The target is a bacterial NIF system FeS cluster assembly NifU N-terminal domain-containing protein.

Target sequence: MTDKFDAFVEKLQEQIFDETREAFGEDGFQRWRNPLFRGPLADADAHASVTGDCGDTMEMFLKFENNRVCKAAYVTDGCGSSTVCGSFAAEMAHGKNPDELTDITGDAILAKLGRFPEEDRHCAFLAAGALQEALSRYMARSVKRD

Starting minibinder sequence: RLEEFEEVIEDAQERGKLSADEAEELFELIDEFFEDYDGDDEESIAARRRFVDRFDEIAYLLRHR

The two are predicted to dock like this:
Amino acid sequence: MTDKFDAFVEKLQEQIFDETREAFGEDGFQRWRNPLFRGPLADADAHASVTGDCGDTMEMFLKFENNRVCKAAYVTDGCGSSTVCGSFAAEMAHGKNPDELTDITGDAILAKLGRFPEEDRHCAFLAAGALQEALSRYMARSVKRD
Amino acid sequence: RLEEFEEVIEDAQERGKLSADEAEELFELIDEFFEDYDGDDEESIAARRRFVDRFDEIAYLLRHR
Repeated sequence: MTDKFDAFVEKLQEQIFDETREAFGEDGFQRWRNPLFRGPLADADAHASVTGDCGDTMEMFLKFENNRVCKAAYVTDGCGSSTVCGSFAAEMAHGKNPDELTDITGDAILAKLGRFPEEDRHCAFLAAGALQEALSRYMARSVKRD
Repeated sequence: RLEEFEEVIEDAQERGKLSADEAEELFELIDEFFEDYDGDDEESIAARRRFVDRFDEIAYLLRHR
């Protein structure tokens, strides 16, 4: 009975996987399937949320140790492209000090991804924007603490 | 649950991530399944559980497609 449903869904799943692998490449596809660094991060030193023109929201969480990111995480309500971009941004942030973090731009995220759909490039800038805002809040807090 | 499945299909279709033919096929398969397994016997209950689990898997992919 469920053989017809299972067969259809299996075919659809394979189609989605093939398309996603073609769009993002193998590394991006694996990240899309298993998003690393998904938050939230309750012990973050700084957190920011940015909403893009498309209506998608990206949250970035940063925790610092010795003025370097020891944990980074993201939360997004966007599509798979937003998830991939948020995951890569959080990954790129690990081990970075504030000066190095300013280099994590939308273009830097896209360069790291390599293959990425043209119509979804704004997701990289959304992730970078959230990361840069979280960094700004960390730097503001560090001035107050000191 | 049926309303949730229909919403996932309609959303994916509106986003251009599911063709009209694919959506129609899913609706037909859902209707056919629930016509066959609407009872309270163990077989129908188990079948409905498996169906929901399987649909949730594809729904996740459709939401993120």

All structures here are predicted, and every binding outcome is computed from their interfaces rather than measured.

The first mutant of the binder, Glu22→Tyr/Phe33→Ser/Phe51→Leu/Ile58→His, shows a large decline in predicted affinity from the starting design. Originally, binder Glu22, Phe33 and Phe51 rest against target Phe8, Thr2 and Phe5, respectively, and binder Ile58 lies across target Val9, Leu12 and Gln13. The mutant cannot be placed reliably on the target. Removing two aromatic rings and putting a polar one against aliphatic side chains may weaken the hydrophobic interface, but no single mutation can be blamed. The starting design remains the running best.

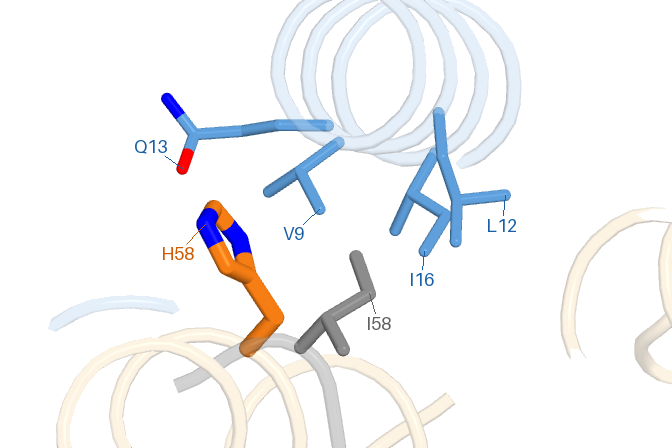
Binder Ile58→His is shown with the old side chain in gray, the new one in orange, and target Val9, Leu12, Gln13 and Ile16 in blue. Each close-up shows one of several predicted models, with close polar atoms joined by dashes; the text counts only contacts that most of the models share.

Arg54→Gln/His64→Met is predicted to give a better binder. In binder helix 3, Gln54 trades a salt bridge with target Asp6 for a hydrogen bond, keeping contact with target Phe5 but not Val9. Binder Met64 retains the histidine's backbone hydrogen bonds to target Trp32 and Gly80, and extends its packing from Trp32 to Gly80 and Thr83. A flexible, nonpolar side chain may fit this site more closely, although the two mutations are not separated. Binder Asp36 loses contact with target Met1. Both mutations are carried forward.

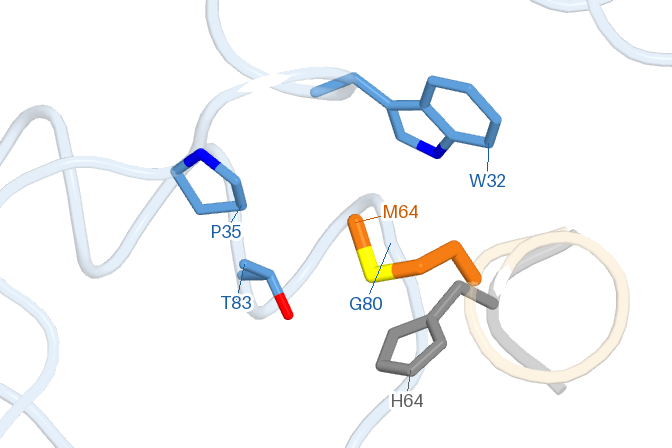
Binder His64→Met is shown with target Trp32, Pro35, Gly80 and Thr83.

With Glu22→Ile/Glu25→His/Phe51→Ile/Met64→Asn, the design is modelled as a far poorer binder than the running best. Binder Glu22 and Glu25 previously lay against target Phe8, Phe51 against target Phe5, and Met64 against target Trp32, Gly80 and Thr83. No dependable complex emerges to show new contacts. The short, polar asparagine may forfeit methionine's packing, but the surroundings of both target phenylalanines change too.

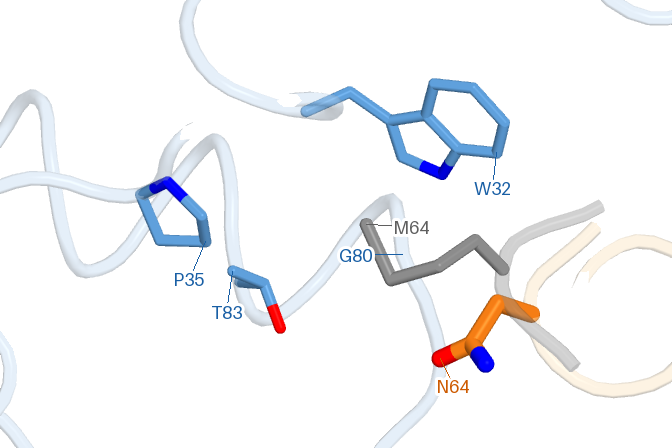
Target Trp32, Pro35, Gly80 and Thr83 are drawn around binder Met64→Asn.

For Arg49→Glu/Arg50→Asp, predicted binding is roughly flat. Binder position 49 has no persistent target contact with either residue, and position 50 goes from grazing target Thr2 to grazing target Met1. Their peripheral location probably explains why two charge reversals matter so little. Neither is retained.

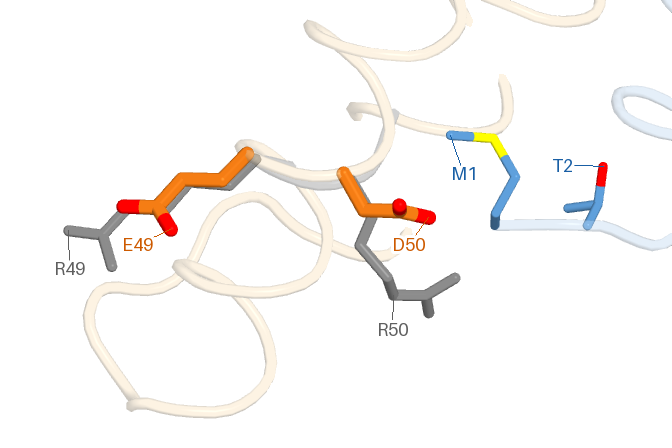
Binder Arg49→Glu/Arg50→Asp is shown with target Met1 and Thr2.

The Leu29→Lys/Met64→Pro mutant is expected to bind far less tightly than the running best. Binder Leu29, in helix 2, normally sits among target Lys4, Phe5 and Phe8, where a lysine would bring positive charge beside two rings and a like charge. Proline at binder position 64 lacks an amide hydrogen and could distort the backbone that bonds to target Trp32 and Gly80. Either could explain why the model finds no convincing bound arrangement.

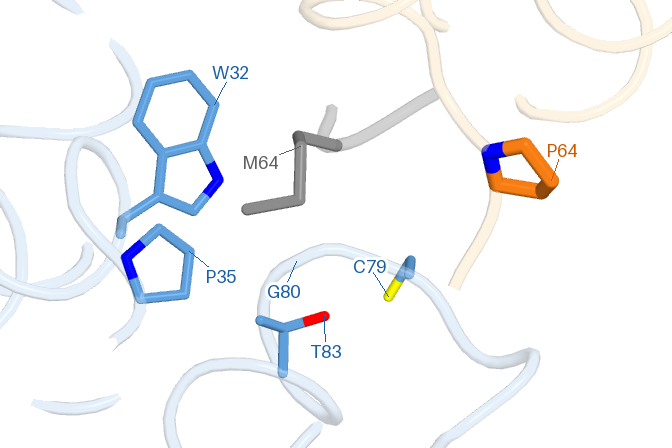
Binder Met64→Pro is laid onto the earlier design's pose beside target Trp32, Pro35, Cys79, Gly80 and Thr83.

Glu22→Lys/Met64→Tyr is predicted to impair binding severely. It reverses the binder's charge next to target Phe8 and puts a rigid ring where methionine met target Trp32, Gly80 and Thr83. Tyrosine may fit that site poorly, but the mutant's placement is too uncertain to confirm this.

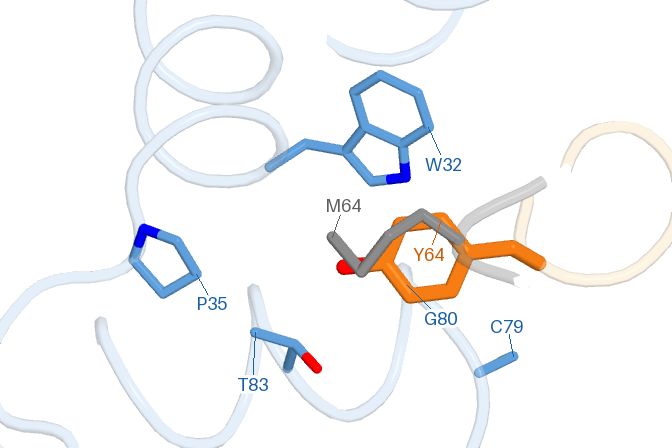
Binder Met64→Tyr appears with target Trp32, Pro35, Cys79, Gly80 and Thr83.

For Glu22→Gln/Glu32→Ser/Phe55→Tyr/Arg65→Lys, computed affinity shows no real departure from the running best. Binder Gln22 stays against target Phe8 and adds a hydrogen bond to target Gln15. Binder Ser32 only brushes target Met1, which the glutamate lay against, and Tyr55 gives up the phenylalanine's contact with target Phe5. At the binder's C terminus, Lys65 preserves both the contact with target Ile16 and the salt bridge to target Glu19, suggesting that either cation can serve. Gains and losses may cancel, or each may be small. The running best is unchanged.

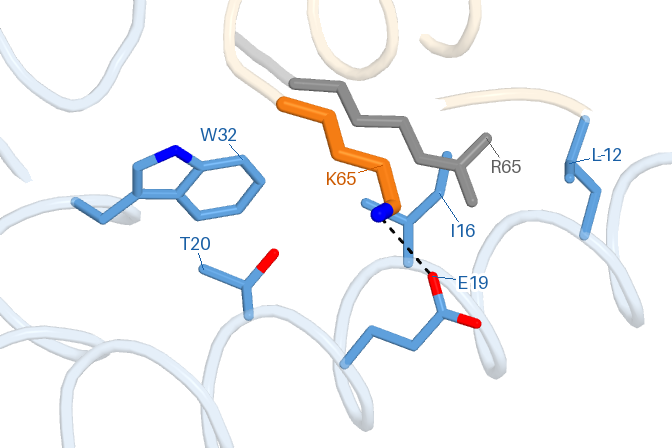
Binder Arg65→Lys is shown with target Leu12, Ile16, Glu19, Thr20 and Trp32.

Glu22→Gln/Met64→His is predicted to give a much worse binder. No reliable complex forms, so the fate of the contacts with target Phe8 and the target's Trp32 site is unknown. Because Gln22 was tolerated in the preceding mutant, the loss of binder Met64 is the likelier cause. However, histidine made good contacts there in the starting design, so the contacts do not explain the size of the drop.

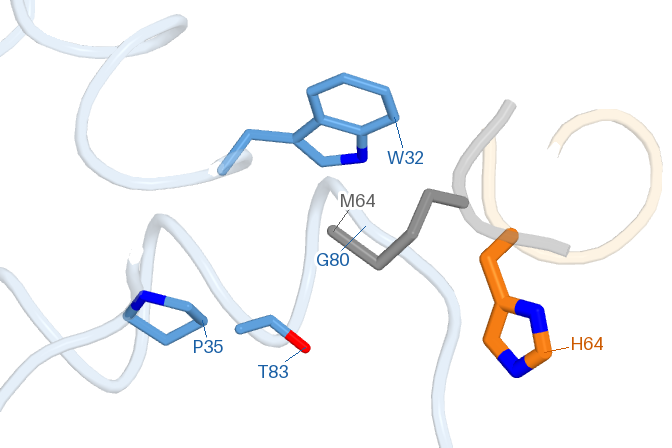
Binder Met64→His is drawn beside target Trp32, Pro35, Gly80 and Thr83.

With Leu26→Asp/Leu61→Met, the binder is expected to be far weaker than the running best. Binder Leu26 had covered target Phe8, and Leu61 had nestled against target Gln13, Phe17 and Trp32, whereas the mutant has no well-defined binding mode. Burying a carboxylate against a ring is chemically the harsher change, though methionine may also fit less well than branched leucine.

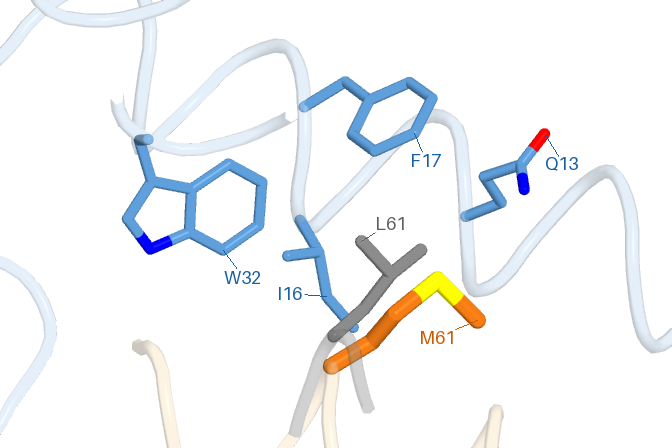
Target Gln13, Ile16, Phe17 and Trp32 are shown with binder Leu61→Met.

For Glu6→Arg/Ile9→Val/Glu22→Gln/Ile58→Leu, predicted binding is up. Binder positions 6 and 9, in helix 1, make no lasting target contact before or after, and Gln22 lies against target Phe8 as glutamate did. Binder Leu58 keeps isoleucine's contacts with target Val9 and Leu12 but drops Gln13. These contacts do not account for the gain. Leucine's greater helix propensity could contribute, as could indirect effects from helix 1. All four mutations enter the running best.

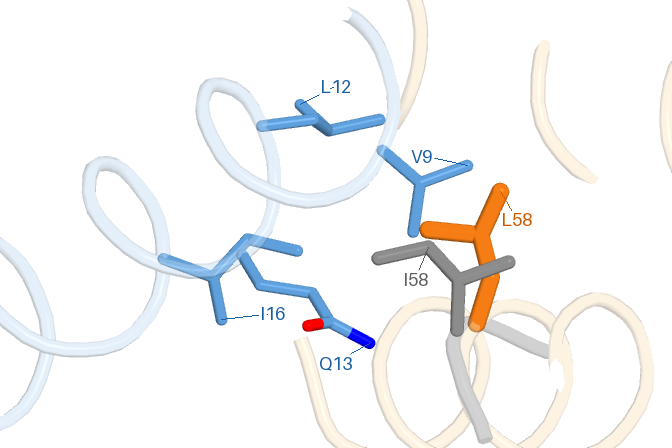
Binder Ile58→Leu is shown with target Val9, Leu12, Gln13 and Ile16.

The Glu25→Gln/Gln54→Phe/Leu58→Arg/Met64→Val mutant is modelled as binding much less tightly than the running best. Its position on the target is unresolved, but the old contacts suggest several costs. Binder Phe54 cannot make glutamine's side-chain hydrogen bond to target Asp6, and Arg58 brings charge to target Val9 and Leu12. Binder Val64 may be too short to span target Trp32, Gly80 and Thr83. The change at binder position 25, beside target Phe8, looks milder.

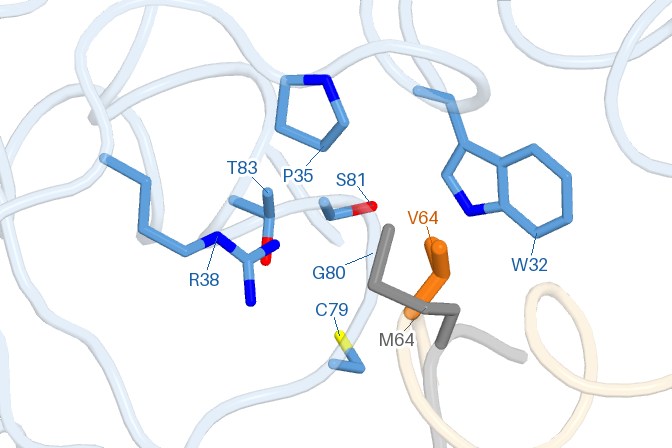
Binder Met64→Val is overlaid on the earlier design's pose with target Trp32, Pro35, Arg38, Cys79, Gly80, Ser81 and Thr83.

Tyr37→Phe/Leu62→Arg sharply impairs predicted binding. Binder Tyr37, in a loop, only skims target Met1 and Thr2, and binder Leu62 only skims target Leu12 and Ile16. Such light contacts do little to explain why the mutant lacks a credible complex. Arginine may be unwelcome beside that hydrophobic surface, or the tyrosine hydroxyl may support the binder's own structure.

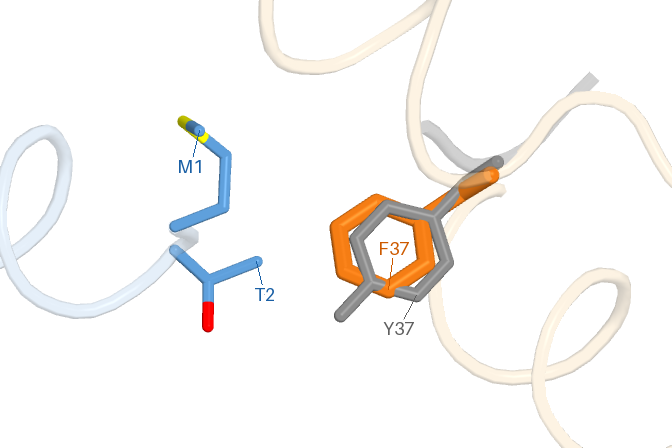
Binder Tyr37→Phe is laid onto the earlier design's pose near target Met1 and Thr2.

Gln22→Glu/Leu62→Ile brings an improvement in computed affinity over the running best. The restored binder Glu22 lightly touches target Phe8, Leu12 and Gln15, where glutamine had rested more fully on Phe8. Binder Ile62, like leucine, just reaches target Leu12 and Ile16. No substantial new contact explains the gain, which may reflect a subtle change in how the helices sit. Both mutations are kept.

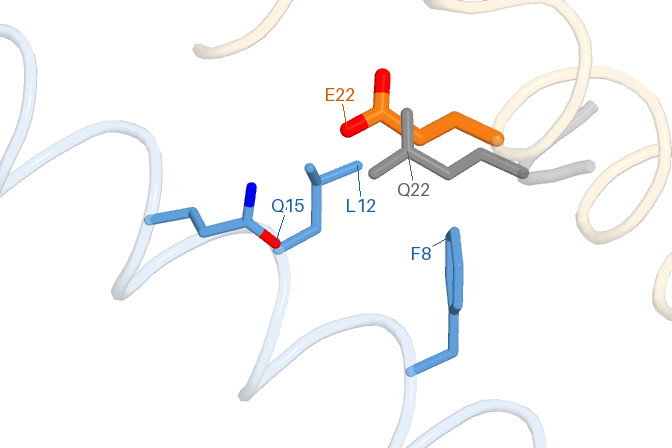
Binder Gln22→Glu appears with target Phe8, Leu12 and Gln15.

Leu26→Phe/Leu29→Asp is predicted to make a far worse binder. Binder Phe26 reaches target Phe5 as well as Phe8. Binder Asp29 forms a salt bridge with target Lys4 and still meets Phe5, but loses leucine's contact with Phe8, while binder Phe55 comes away from target Phe5. The new ion pair may not repay the cost of placing charge against the aromatic patch, and the larger ring could also disturb the fit.

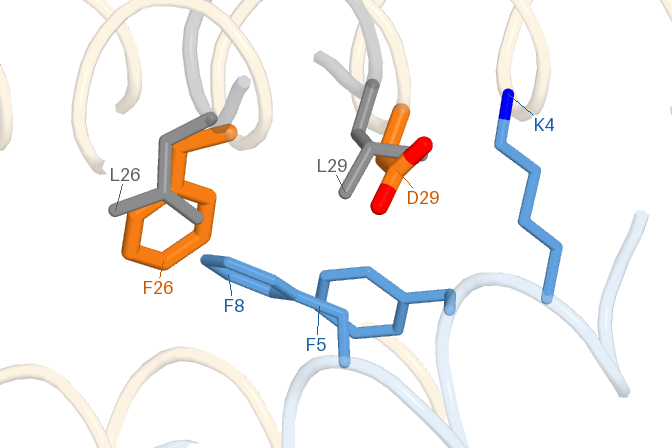
Binder Leu26→Phe/Leu29→Asp is shown with target Lys4, Phe5 and Phe8.

With Leu26→Ile/Gln54→His, the design is expected to be a much poorer binder than the running best. Binder Ile26 still meets target Phe8. Binder His54, however, only grazes target Phe5 and Asp6, losing glutamine's packing and hydrogen bond, and binder Phe55 again leaves target Phe5. The ring may be unable to reproduce the amide's geometry, although a β-branched residue in helix 2 could share responsibility.

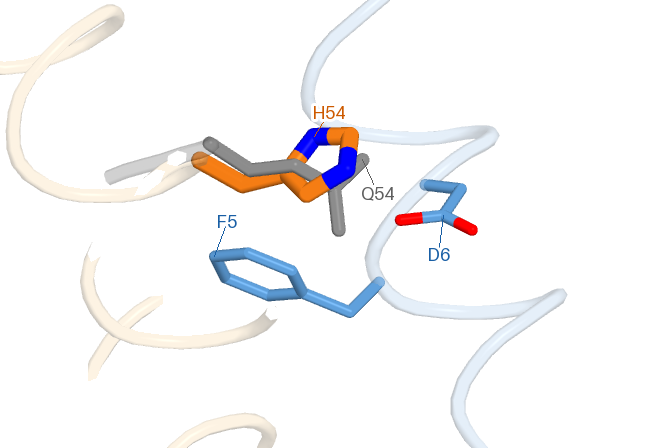
Binder Gln54→His is drawn with target Phe5 and Asp6.

For Tyr37→Phe/Arg65→Met, predicted binding is steeply down. Binder Phe37 keeps tyrosine's contact with target Met1, though binder Glu32 loses its own. Binder Met65 stays against target Ile16 but cannot form the salt bridge to target Glu19. That loss is a plausible cause, consistent with the earlier tolerance of lysine. Yet both mutants containing Tyr37→Phe fare badly, so the missing hydroxyl cannot be excluded.

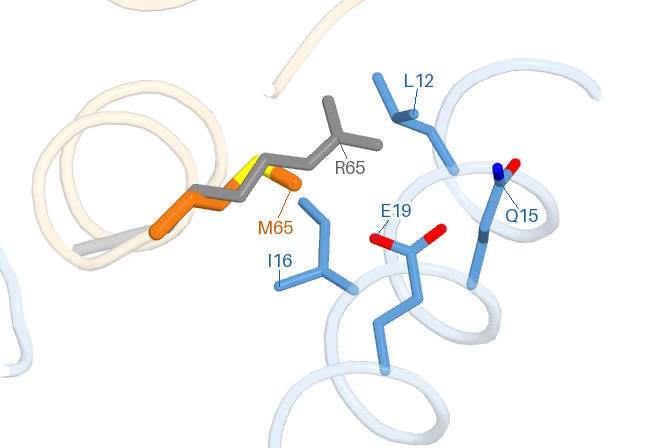
Binder Arg65→Met is shown with target Leu12, Gln15, Ile16 and Glu19.

The Glu25→Asp/Leu26→Val mutant is computed to bind far less tightly than the running best. Both shortened binder side chains still contact target Phe8, while binder Phe55 separates from target Phe5. That contact also disappeared in the neutral mutant containing Tyr55, so it is an incomplete explanation. Aspartate and valine have less reach and lower helix propensity than the residues they replace, which may loosen helix 2 against the target.

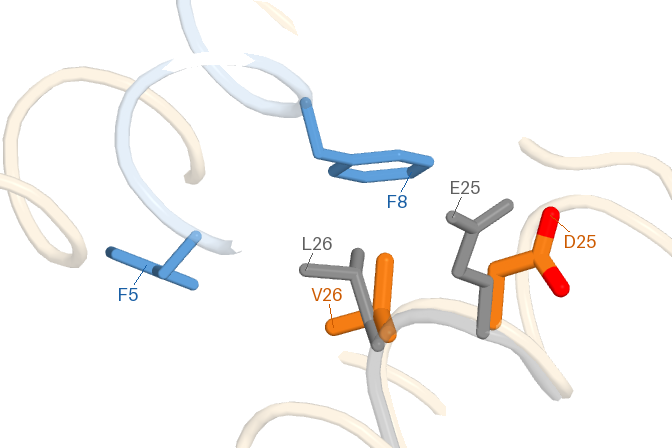
Target Phe5 and Phe8 are shown with binder Glu25→Asp/Leu26→Val.

Glu22→Ala/Arg50→Leu is expected to impair binding greatly. In the running best, binder Glu22 makes only glancing contacts with target Phe8, Leu12 and Gln15, but binder Arg50 now forms a salt bridge with target Asp6. Leucine cannot supply that pairing, and the mutant yields no trustworthy complex. Arg50 may matter more than it did when it was peripheral and aspartate was tolerated, although alanine's effect is not isolated.

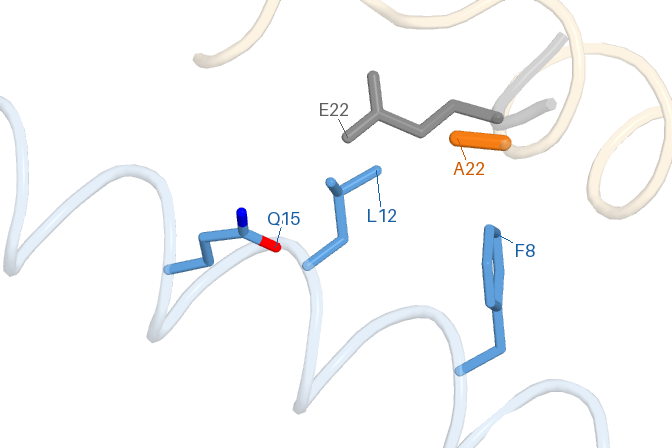
Binder Glu22→Ala is drawn beside target Phe8, Leu12 and Gln15.

Glu22→Gln/Glu32→Gln leaves predicted affinity about level with the running best. Binder Gln22 replaces glutamate's faint contacts with a hydrogen bond to target Gln15. Binder Gln32 stays on target Met1 but loses the salt bridge to target Lys4, and binder Phe55 loses target Phe5. These interactions appear either minor or offset by the new bond. Neither mutation is adopted.

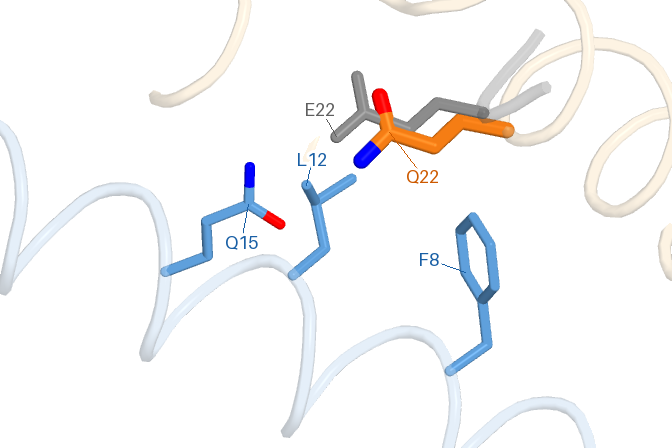
Binder Glu22→Gln is shown with target Phe8, Leu12 and Gln15.

The best design overall is the one reached with Gln22→Glu/Leu62→Ile. Because binder position 22 returns to glutamate, it differs from the start by Glu6→Arg/Ile9→Val/Arg54→Gln/Ile58→Leu/Leu62→Ile/His64→Met. It is predicted to bind far better than the starting design, and its interface is modelled with confidence.

Final sequence: RLEEFREVVEDAQERGKLSADEAEELFELIDEFFEDYDGDDEESIAARRRFVDQFDELAYLIRMR

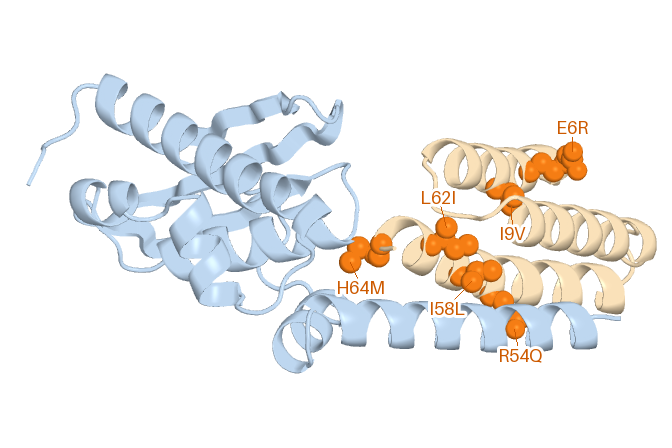
The whole final complex is shown with the target in pale blue, the binder in pale orange, and side chains that differ from the start as orange spheres.

The predictions favor a binder that covers the hydrophobic face of the target's N-terminal helix with nonpolar side chains. Binder Leu26 and Leu29, flanked by Glu25, cover target Phe8, while binder Leu29, Phe51 and the more dispensable Phe55 meet target Phe5. Further along, binder Leu58 meets target Leu12, and binder Leu61 meets target Gln13, Phe17 and Trp32. At binder position 64 they favor flexible methionine, which adds packing to backbone hydrogen bonds at the site formed by target Trp32, Gly80 and Thr83. Around this core, they favor polar partners for the target's acids: binder Gln54 and Arg50 for target Asp6, and a cation at binder position 65 for target Glu19. Binder positions 32 and 49 appear more permissive, and position 22 can accommodate glutamate or glutamine.

Every mutant combines several mutations, so preferences at single positions remain inferences. With that limit, the predictions disfavor charge at binder positions 26, 29, 58 and 62, shorter or β-branched side chains at 25 and 26, rings at 54, any tested replacement of Met64, and removal of either the Tyr37 hydroxyl or the positive charge at 65.